# Reshaping a nanobody against a 2OG-Fe(II) oxygenase superfamily protein

The target is a 2OG-Fe(II) oxygenase superfamily protein, or possibly one domain of it.

Target sequence: MVIESFAESILKIKDKLNSKELALLRGSLSMAIQEICPNGVLPKNNEELSLFKDYAYLISRIQNHNKISETGVNYFGRPSFMTDKLLNQLINEAKNEVRPRAIKQIGHYLRLGGTIADRIALSNELNELVTTYTTQSTPTGIASYLFYEKVGDGLAAHVDTTSFSINVNINLWHEAVGNKNSFLYAFDINGEKMRKYYFKPGEIMITYGDSIVHGRSQLSVNESIGILTIGFTPRG

Starting nanobody, numbered sequentially along the chain: QVQLQESGGGLVQAGGSLRLSCAVSGIIFRLFFMYWYRQAPGKQRELVAIISDESYTWYADSAKGRFTISRDNTKNTVYLQMDNLKPEDTAVYYCNAALHGANYWGQGTQVTVSS

Predicted complex (target, then binder):
């Protein structure tokens, strides 16, 4: 199947699909892009890169959000409420309470929750930040810690499910002996450019996670990354 | 450890019914889209049905009106009810879960429909 022919077919029928059907379609396209370069491997040649861009473009065209940034990233920075005290509390919760019970996934460890993470997920400060840079939104109450720890850990290019229609990605640490190799990437709204992001501790990225293709490139030896992800949905 | 375990396959006569189950552990099940695929001998794996994290469903044309996908988030289980089975439905049926760049597959369960 040639992706160009498939993309034309999808674009012809997209106006006949409701938002729920479009979400299912984005999920299926996300599955397809994940199979091109699994587990955080990046495109190695022009054919694979072209496929990535075509999928990113198609996915961005079948979304119905009204305030996606041109770069695909609506916010990237460290807001004032992310004090060193709060960051240290989150790091301590992640390492001492959450990680011992986290469950191995493909390319990382993951576990929901933690008292501090859950409080931040429902906080007015985070909701105000999300609203400012996206739209009026409802927190889902979901907070997930992810731990990248082994050589080759990463996350394939994808979009999120509807529980992360708006994705808040908080970096807790990025430790390395030598070069920091792994980066988060996100495609521009038109799928034209894949942008690389290296987080400092406490920096937050906000994206429409169900519409902007993103992933994490593979870790090198002696590299370690901890993050907290929090979901919001647009209020209808 | 993430595990998807299908069950409920077997031999059935044409016109009969089967209910496939896929028990899932090691993920936050309610957040995943769940998929059923099938693969007949010598053919490519094909998508049969989707159920979203919000329980919206989609069916391939070959399955519409005969198959029903459902989920029970309290049991971390997705189901495929297959009615009015035809010999053409003979295949290995695979359960699949997708979330955030991760992709998990079961081992599959054989469905054989005799004429």
């Amino acid at each position: 199947m040639v992706i160009e022919s498939f993309a034309e077919s999808i674009l012809k029928i997209k106006d006949k699909l409701n938002s729920k059907e479009l979400a299912l379609l984005r999920g299926s396209l996300s599955m397809a892009i994940q199979e091109i370069c699994p587990n955080g491997v990046l495109p190695k040649n022009n054919e694979e890169l072209s496929l990535f861009k075509d999928y990113a473009y198609l996915i961005s065209r079948i979304q119905n959000h009204n305030k996606i940034s041109e770069t695909g990233v609506n916010y990237f920075g460290r807001p004032s409420f992310m004090t060193d005290k709060l960051l240290n509390q989150l790091i301590n919760e992640a390492k001492n309470e959450v990680r011992p019970r986290a469950i191995k996934q493909i390319g990382h460890y993951l576990r929901l929750g933690g008292t501090i993470a859950d409080r931040i997920a429902l906080s007015n400060e985070l909701n105000e930040l999300v609203t400012t840079y996206t739209t009026q939104s409802t927190p889902t109450g979901i907070a997930s810690y992810l731990f990248y720890e082994k050589v080759g850990d990463g996350l394939a290019a994808h979009v999120d499910t509807t529980s992360f229609s708006i994705n808040v990605n908080i970096n807790l640490w990025h430790e390395a002996v030598g070069n920091k190799n792994s980066f988060l990437y996100a495609f521009d709204i038109n799928g034209e450019k894949m942008r690389k992001y290296y987080f400092k501790p406490g920096e937050i990225m906000i994206t429409y996670g169900d519409s902007i293709v993103h992933g994490r490139s593979q870790l090198s030896v002696n590299e370690s990354i901890g993050i907290l992800t929090i979901g919001f949905t647009p209020r209808g | 450890q993430v595990q998807l375990q299908e069950s409920g396959g077997g031999l059935v006569q044409a016109g009969g019914s089967l209910r496939l189950s896929c028990a899932v552990s090691g993920i936050i099940f309610r957040l995943f889209f769940m998929y059923w695929y099938r693969q007949a001998p010598g053919k490519q794996r094909e998508l049969v049905a989707i159920i979203s994290d919000e329980s919206y469903t989609w069916y391939a044309d070959s399955a519409k009106g005969r198959f029903t996908i459902s989920r029970d988030n309290t049991k971390n289980t997705v189901y495929l009810q297959m009615d009015n089975l035809k010999p053409e439905d003979t295949a290995v049926y695979y359960c699949n879960a997708a979330l955030h760049g991760a992709n998990y597959w079961g081992q599959g369960t054989q469905v054989t429909v005799s004429s």

All structures and binding changes here are computational predictions, not experimental observations.

## CDR1 and CDR2 at the target surface

The starting nanobody is the first template, the best design so far against which a mutant is judged. With leucine in place of its Ile27 in CDR1 and arginine in place of Tyr56 in CDR2, predicted binding is much poorer. Ile27 only grazes the target's Gln105, while Tyr56 rests against helical target residues Lys20 and Leu24. The mutant cannot be placed reliably on the target. Arginine may sit badly beside the positive lysine, but either swap could be responsible.

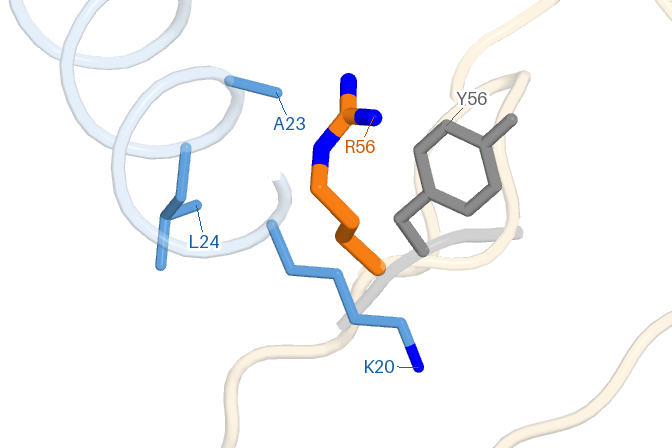
Arginine in place of Tyr56 near target Lys20, Ala23 and Leu24, with the old side chain gray, the new one orange and target residues blue. These views use one predicted model apiece and draw its polar contacts as dashes; some don't hold up in repeat predictions, and the text doesn't count them.

A mutant with tyrosine in place of Leu31 in CDR1 and serine in place of Asp53 in CDR2 is modelled as a far worse binder than the template. Leu31 lies against the target's Ile142 and makes a backbone hydrogen bond to its Thr161. Asp53 hydrogen-bonds to Thr162 and Ser163 in the same target loop. Again no dependable binding position emerges. Tyrosine may crowd a site that suits leucine, or the short, neutral serine may fail to hold the loop.

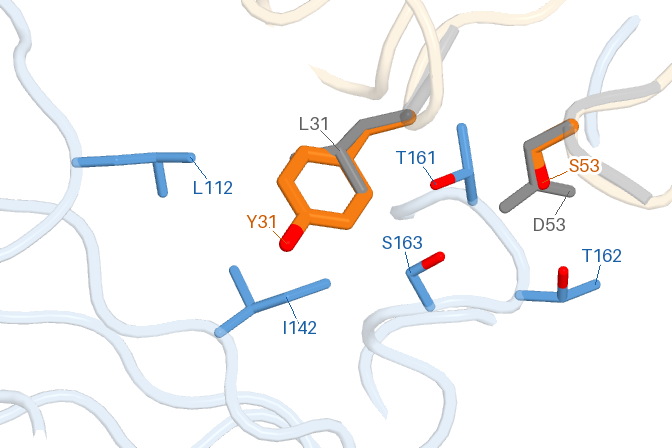
Tyrosine in place of Leu31 and serine in place of Asp53, overlaid on the template's pose, with target Leu112, Ile142 and Thr161 to Ser163.

Serine in place of Tyr56, on its own, is predicted to be binding-neutral. Serine still touches the target's Lys20 and Leu24, so the ring appears dispensable. Over in CDR3, Asn103 gains a hydrogen bond to target Glu35, while His100 and Gly101 lose theirs to target Asp160 and Gln34. The template stays unchanged.

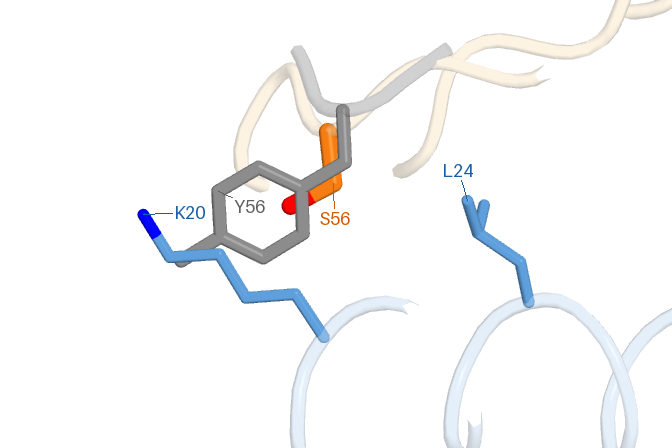
Serine in place of Tyr56, beside target Lys20 and Leu24.

## CDR3 and the nonpolar contacts around it

If glycine goes in place of Ala98 in CDR3, binding is likely to be better. Alanine's methyl group presses against Met31 on the target's helical face, and glycine hardly reaches it. However, the nanobody's neighbouring Leu99 now settles against target Gly27 and Met31, and its Glu54 gains a hydrogen bond to target Thr162. The extra room or backbone freedom probably lets CDR3 seat itself better. This mutant becomes the template.

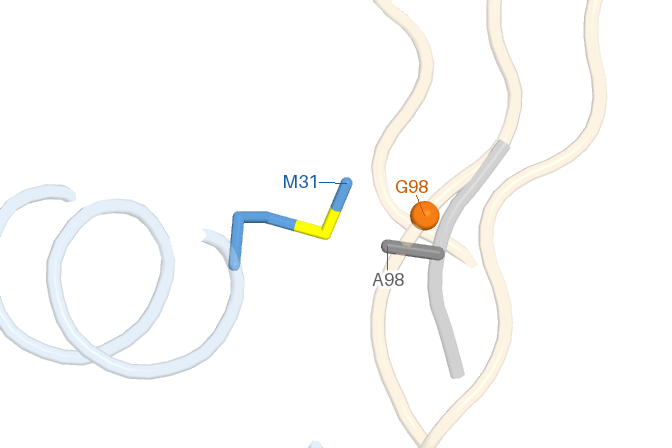
Glycine in place of Ala98, next to target Met31.

Next come leucine in place of Ile28, phenylalanine in place of Leu31 and tyrosine in place of Phe33, all in CDR1. This mutant is expected to bind much worse than the template. Residue 28 shifts from the target's Leu112 toward Ile103, keeping Leu110. Phe31 reaches target Leu112 but lacks leucine's backbone hydrogen bond to Thr161, and Tyr33 loses touch with target Ala23. The nanobody's Gly26 also loses its backbone bond to target Gln105, and Glu54 its new bond to target Thr162. Together, these modest changes seem to unsettle how the loop lies.

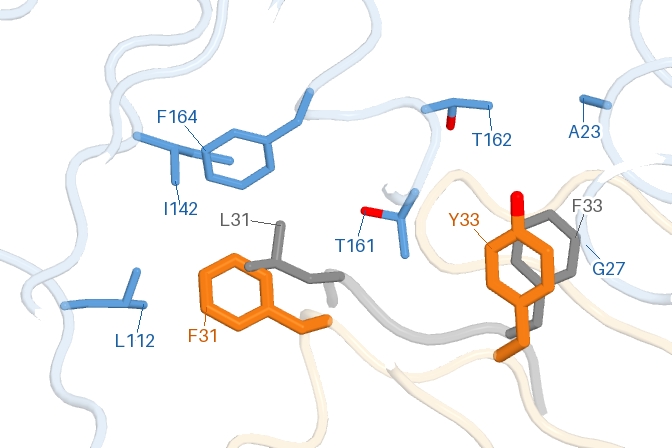
Phenylalanine in place of Leu31 and tyrosine in place of Phe33, among target Ala23, Gly27, Leu112, Ile142, Thr161, Thr162 and Phe164.

Tryptophan in place of Tyr56 in CDR2, with phenylalanine in place of Leu99 in CDR3, is a predicted gain for binding. In this template Tyr56 leans only on the target's Lys20, whereas the broader tryptophan also covers Ala23, Leu24 and Thr162, spanning helix and loop. Phe99 keeps leucine's contact with target Thr161 but leaves Gly27 and Met31. Elsewhere, the nanobody's Tyr35 gains a hydrogen bond to the target's Gly27 backbone and Ile50 meets target Leu24, though Leu31 and Glu54 lose hydrogen bonds to the target loop. Tryptophan's coverage is a plausible cause, but its effect is not isolated. Both swaps join the template.

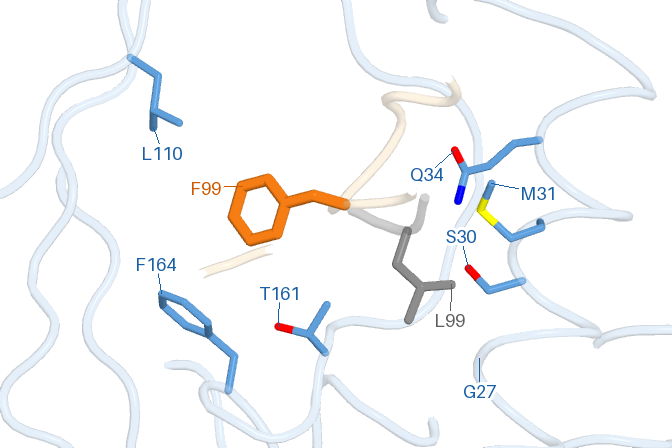
Phenylalanine in place of Leu99, with target Gly27, Met31, Gln34, Leu110, Thr161 and Phe164.

With valine in place of Thr57 in CDR2, plus tryptophan in place of Phe99 and phenylalanine in place of Tyr104 in CDR3, binding is likely to be far poorer. Residue 57 just brushes the target's Leu24 either way, and residue 104 stays against target Ile106. Trp99 adds contact with target Leu110 and a hydrogen bond to Thr161. Next door, His100 gives up its hydrogen bonds to that threonine and bonds to target Asp160 instead. The larger ring may be displacing the histidine, although the other swaps could contribute.

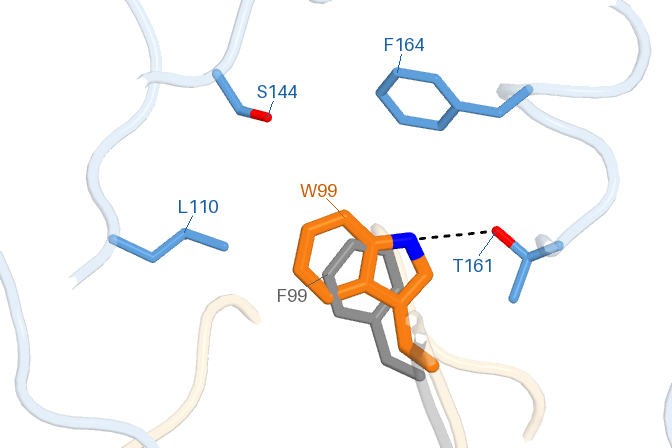
Tryptophan in place of Phe99, with target Leu110, Ser144, Thr161 and Phe164.

A mutant carrying tryptophan in place of Tyr35 in CDR1 and leucine in place of Phe99 is predicted to bind about as well as the template. Trp35 keeps the contact with target Met31 but drops the hydrogen bond to the Gly27 backbone. Leu99 touches target Gly27 as well as Thr161, while His100 loses some of its hold on the target loop. Neither the tyrosine hydroxyl nor the ring at 99 looks essential in this combination. The template keeps Tyr35 and Phe99.

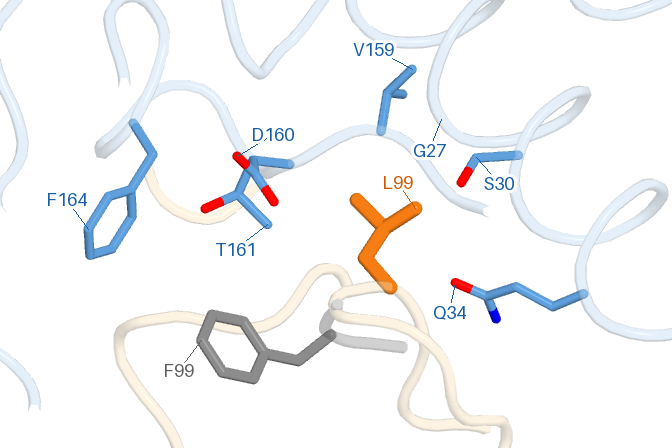
Leucine in place of Phe99, with target Gly27, Gln34, Asp160, Thr161 and Phe164.

## Around the target's Thr161 to Ser163 loop

Leucine in place of Ile27, phenylalanine in place of Asp53 and glutamate in place of Gly101, one in each CDR, amount to a large predicted loss for binding. No credible complex emerges. Phenylalanine's side chain cannot reproduce Asp53's hydrogen bonds to target Thr161, Thr162 and Ser163. Gly101 skims target Gln34, Leu155, Ala156 and His158, where glutamate may lack room. The leucine also appeared in the first mutant, so it remains a suspect despite residue 27's faint contact with the target.

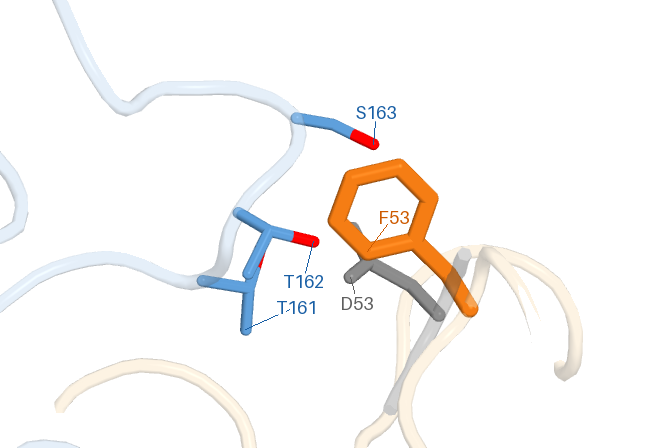
Phenylalanine in place of Asp53, overlaid on the template's pose, with target Thr161, Thr162 and Ser163.

If CDR1 takes phenylalanine in place of Ile27 and lysine in place of Leu31, and CDR2 takes aspartate in place of Ser52, binding is expected to be much poorer. This mutant's position on the target is also uncertain. Ile27 and Ser52 make only glancing contact, with target Gln105 and Leu24 respectively. Leu31, though, nestles against target Leu112 and Ile142. Burying a charged lysine there would probably be costly, and aspartate brings another charge near a nonpolar surface.

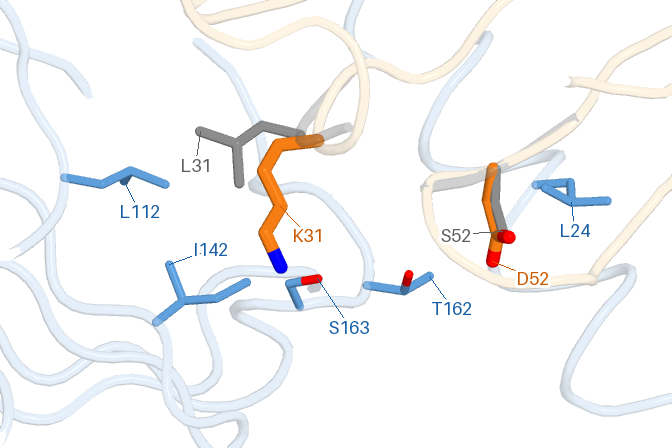
Lysine in place of Leu31 and aspartate in place of Ser52, overlaid on the template's pose, with target Leu24, Leu112, Ile142, Thr162 and Ser163.

The mutant with leucine in place of Phe33 in CDR1, glutamate in place of Asp53 in CDR2 and glycine in place of Asn103 in CDR3 is modelled as a better binder than the template. Leu33 keeps the target's Thr161 but withdraws from Leu24 and Gly27. Glu53 retains hydrogen bonds to target Thr162 and Ser163, trading the bond to Thr161 for one to the Ser163 backbone. Gly103 gives up asparagine's contact with target Met31 and its hydrogen bond to Glu35. These mostly reduced contacts do not explain the gain, though relief of crowding is possible. All three swaps enter the template.

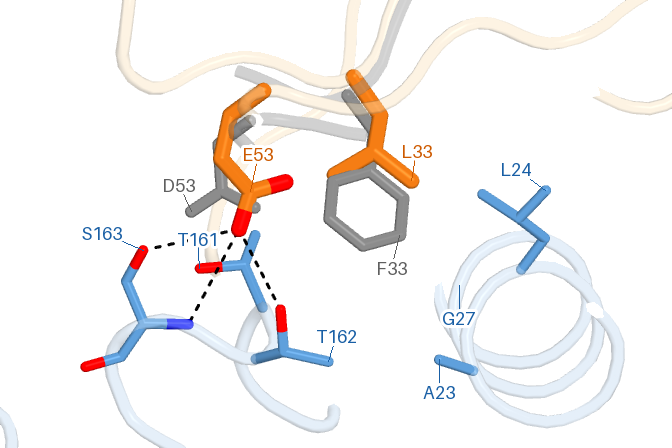
Leucine in place of Phe33 and glutamate in place of Asp53, with target Ala23, Leu24, Gly27 and Thr161 to Ser163.

## The target's strands and helical face

Threonine in place of Gly26 in CDR1, with leucine in place of Phe99 and histidine in place of Ala102 in CDR3, is a heavy loss for predicted binding. His102 keeps alanine's backbone bond to target Gln34, spreads over Gln105, Ile106, His108 and Leu155, and adds hydrogen bonds. But Thr26 loses glycine's backbone bond to Gln105 on a target strand, and Leu99 finds no lasting contact. Leucine at 99 was tolerated earlier, so suspicion leans toward the other swaps: threonine may resist glycine's backbone shape, or histidine may wedge the partners apart.

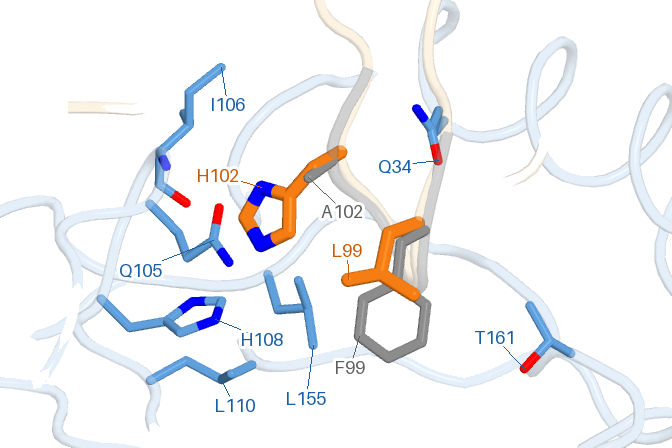
Histidine in place of Ala102 and leucine in place of Phe99, with target Gln34, Gln105, Ile106, His108, Leu155 and Thr161.

With tyrosine in place of both Ile50 and Trp56 in CDR2, binding is likely to be far poorer. In the template, Ile50 meets the target's Leu24, and Trp56 covers target Lys20, Ala23 and Thr162. The mutant yields no trustworthy arrangement. Since earlier templates carried Tyr56, crowding of the helix by Tyr50 is the likelier explanation, though neither swap is tested alone here.

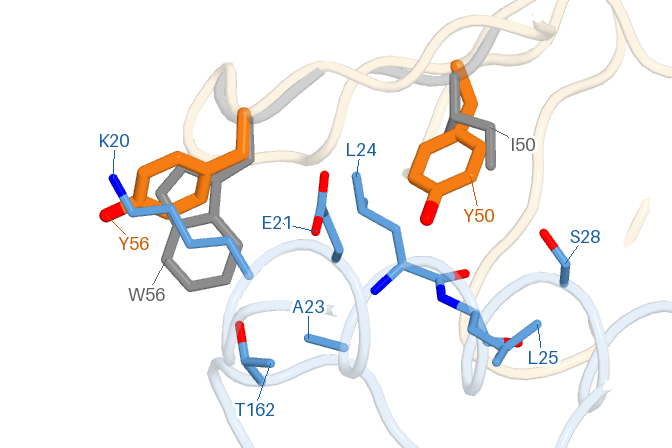
Tyrosines in place of Ile50 and Trp56, overlaid on the template's pose, with target Lys20, Ala23, Leu24, Ser28 and Thr162.

Arginine in place of Tyr35, alone, gives a much worse predicted binder than the template. It still touches the target's Met31 and trades the hydrogen bond to the Gly27 backbone for one to target Ser28. The nanobody's Leu33 and His100 also stop packing against target Thr161. The tryptophan mutant lost the Gly27 bond with little overall change, so the trouble probably lies in putting a flexible, charged side chain where a neutral ring fits.

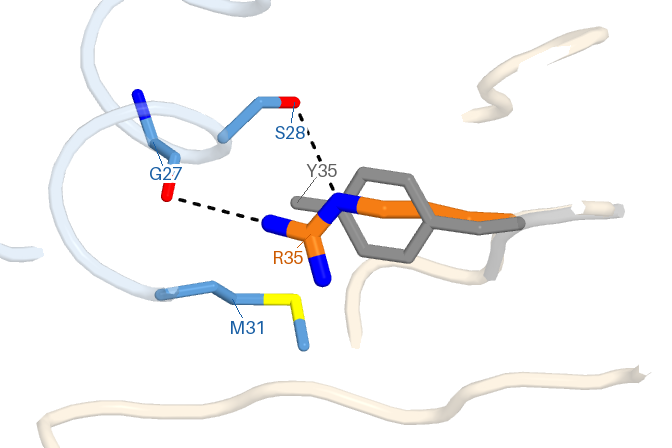
Arginine in place of Tyr35, with target Gly27, Ser28 and Met31.

## What this target wants from a binder

The best design is the last template, carrying Leu33, Glu53, Trp56, Gly98, Phe99 and Gly103. It has a confidently modelled interface and is predicted to bind far better than the starting nanobody.

Its sequence: QVQLQESGGGLVQAGGSLRLSCAVSGIIFRLFLMYWYRQAPGKQRELVAIISEESWTWYADSAKGRFTISRDNTKNTVYLQMDNLKPEDTAVYYCNAGFHGAGYWGQGTQVTVSS

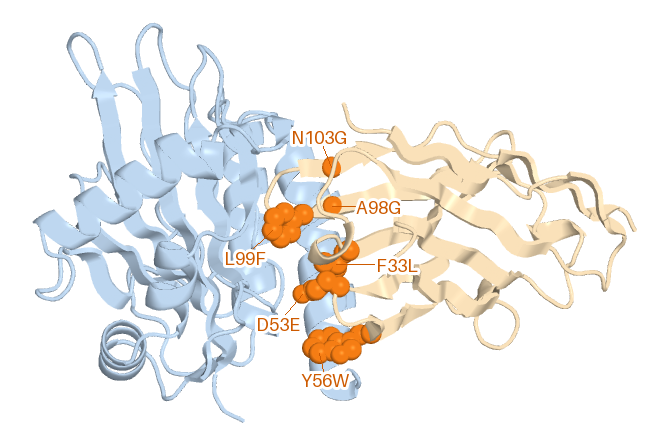
The whole final complex, with the target pale blue, the nanobody pale orange and side chains that differ from the start as orange spheres.

Along the target's strands, the predictions favor keeping CDR1's Gly26 for its backbone bond to target Gln105, and the aliphatic Ile28 and Leu31 for the nonpolar patch around target Leu112. On the helical face they favor a neutral aromatic at nanobody position 35, the compact Ile50 and a glycine at 98. Tryptophan at 56 fits well, although serine matched tyrosine there.

At the target loop from His158 to Phe164, they favor a carboxylate at nanobody position 53, His100 for packing and hydrogen bonds, and moderately sized nonpolar residues at 33 and 99. The rest of CDR3 is best kept small from 101 to 103, where the backbone bonds to target Gln34, with Tyr104 against target Ile106.

The clearest thing to avoid is arginine at 35. Replacing Ile27, putting rings or a charge at 31, enlarging 50, 101 or 102, using tryptophan at 99 and removing the acid at 53 all accompany large predicted losses, but only alongside other swaps. Added contacts alone are a poor guide, since the one improvement traced to a single swap comes from removing a methyl group.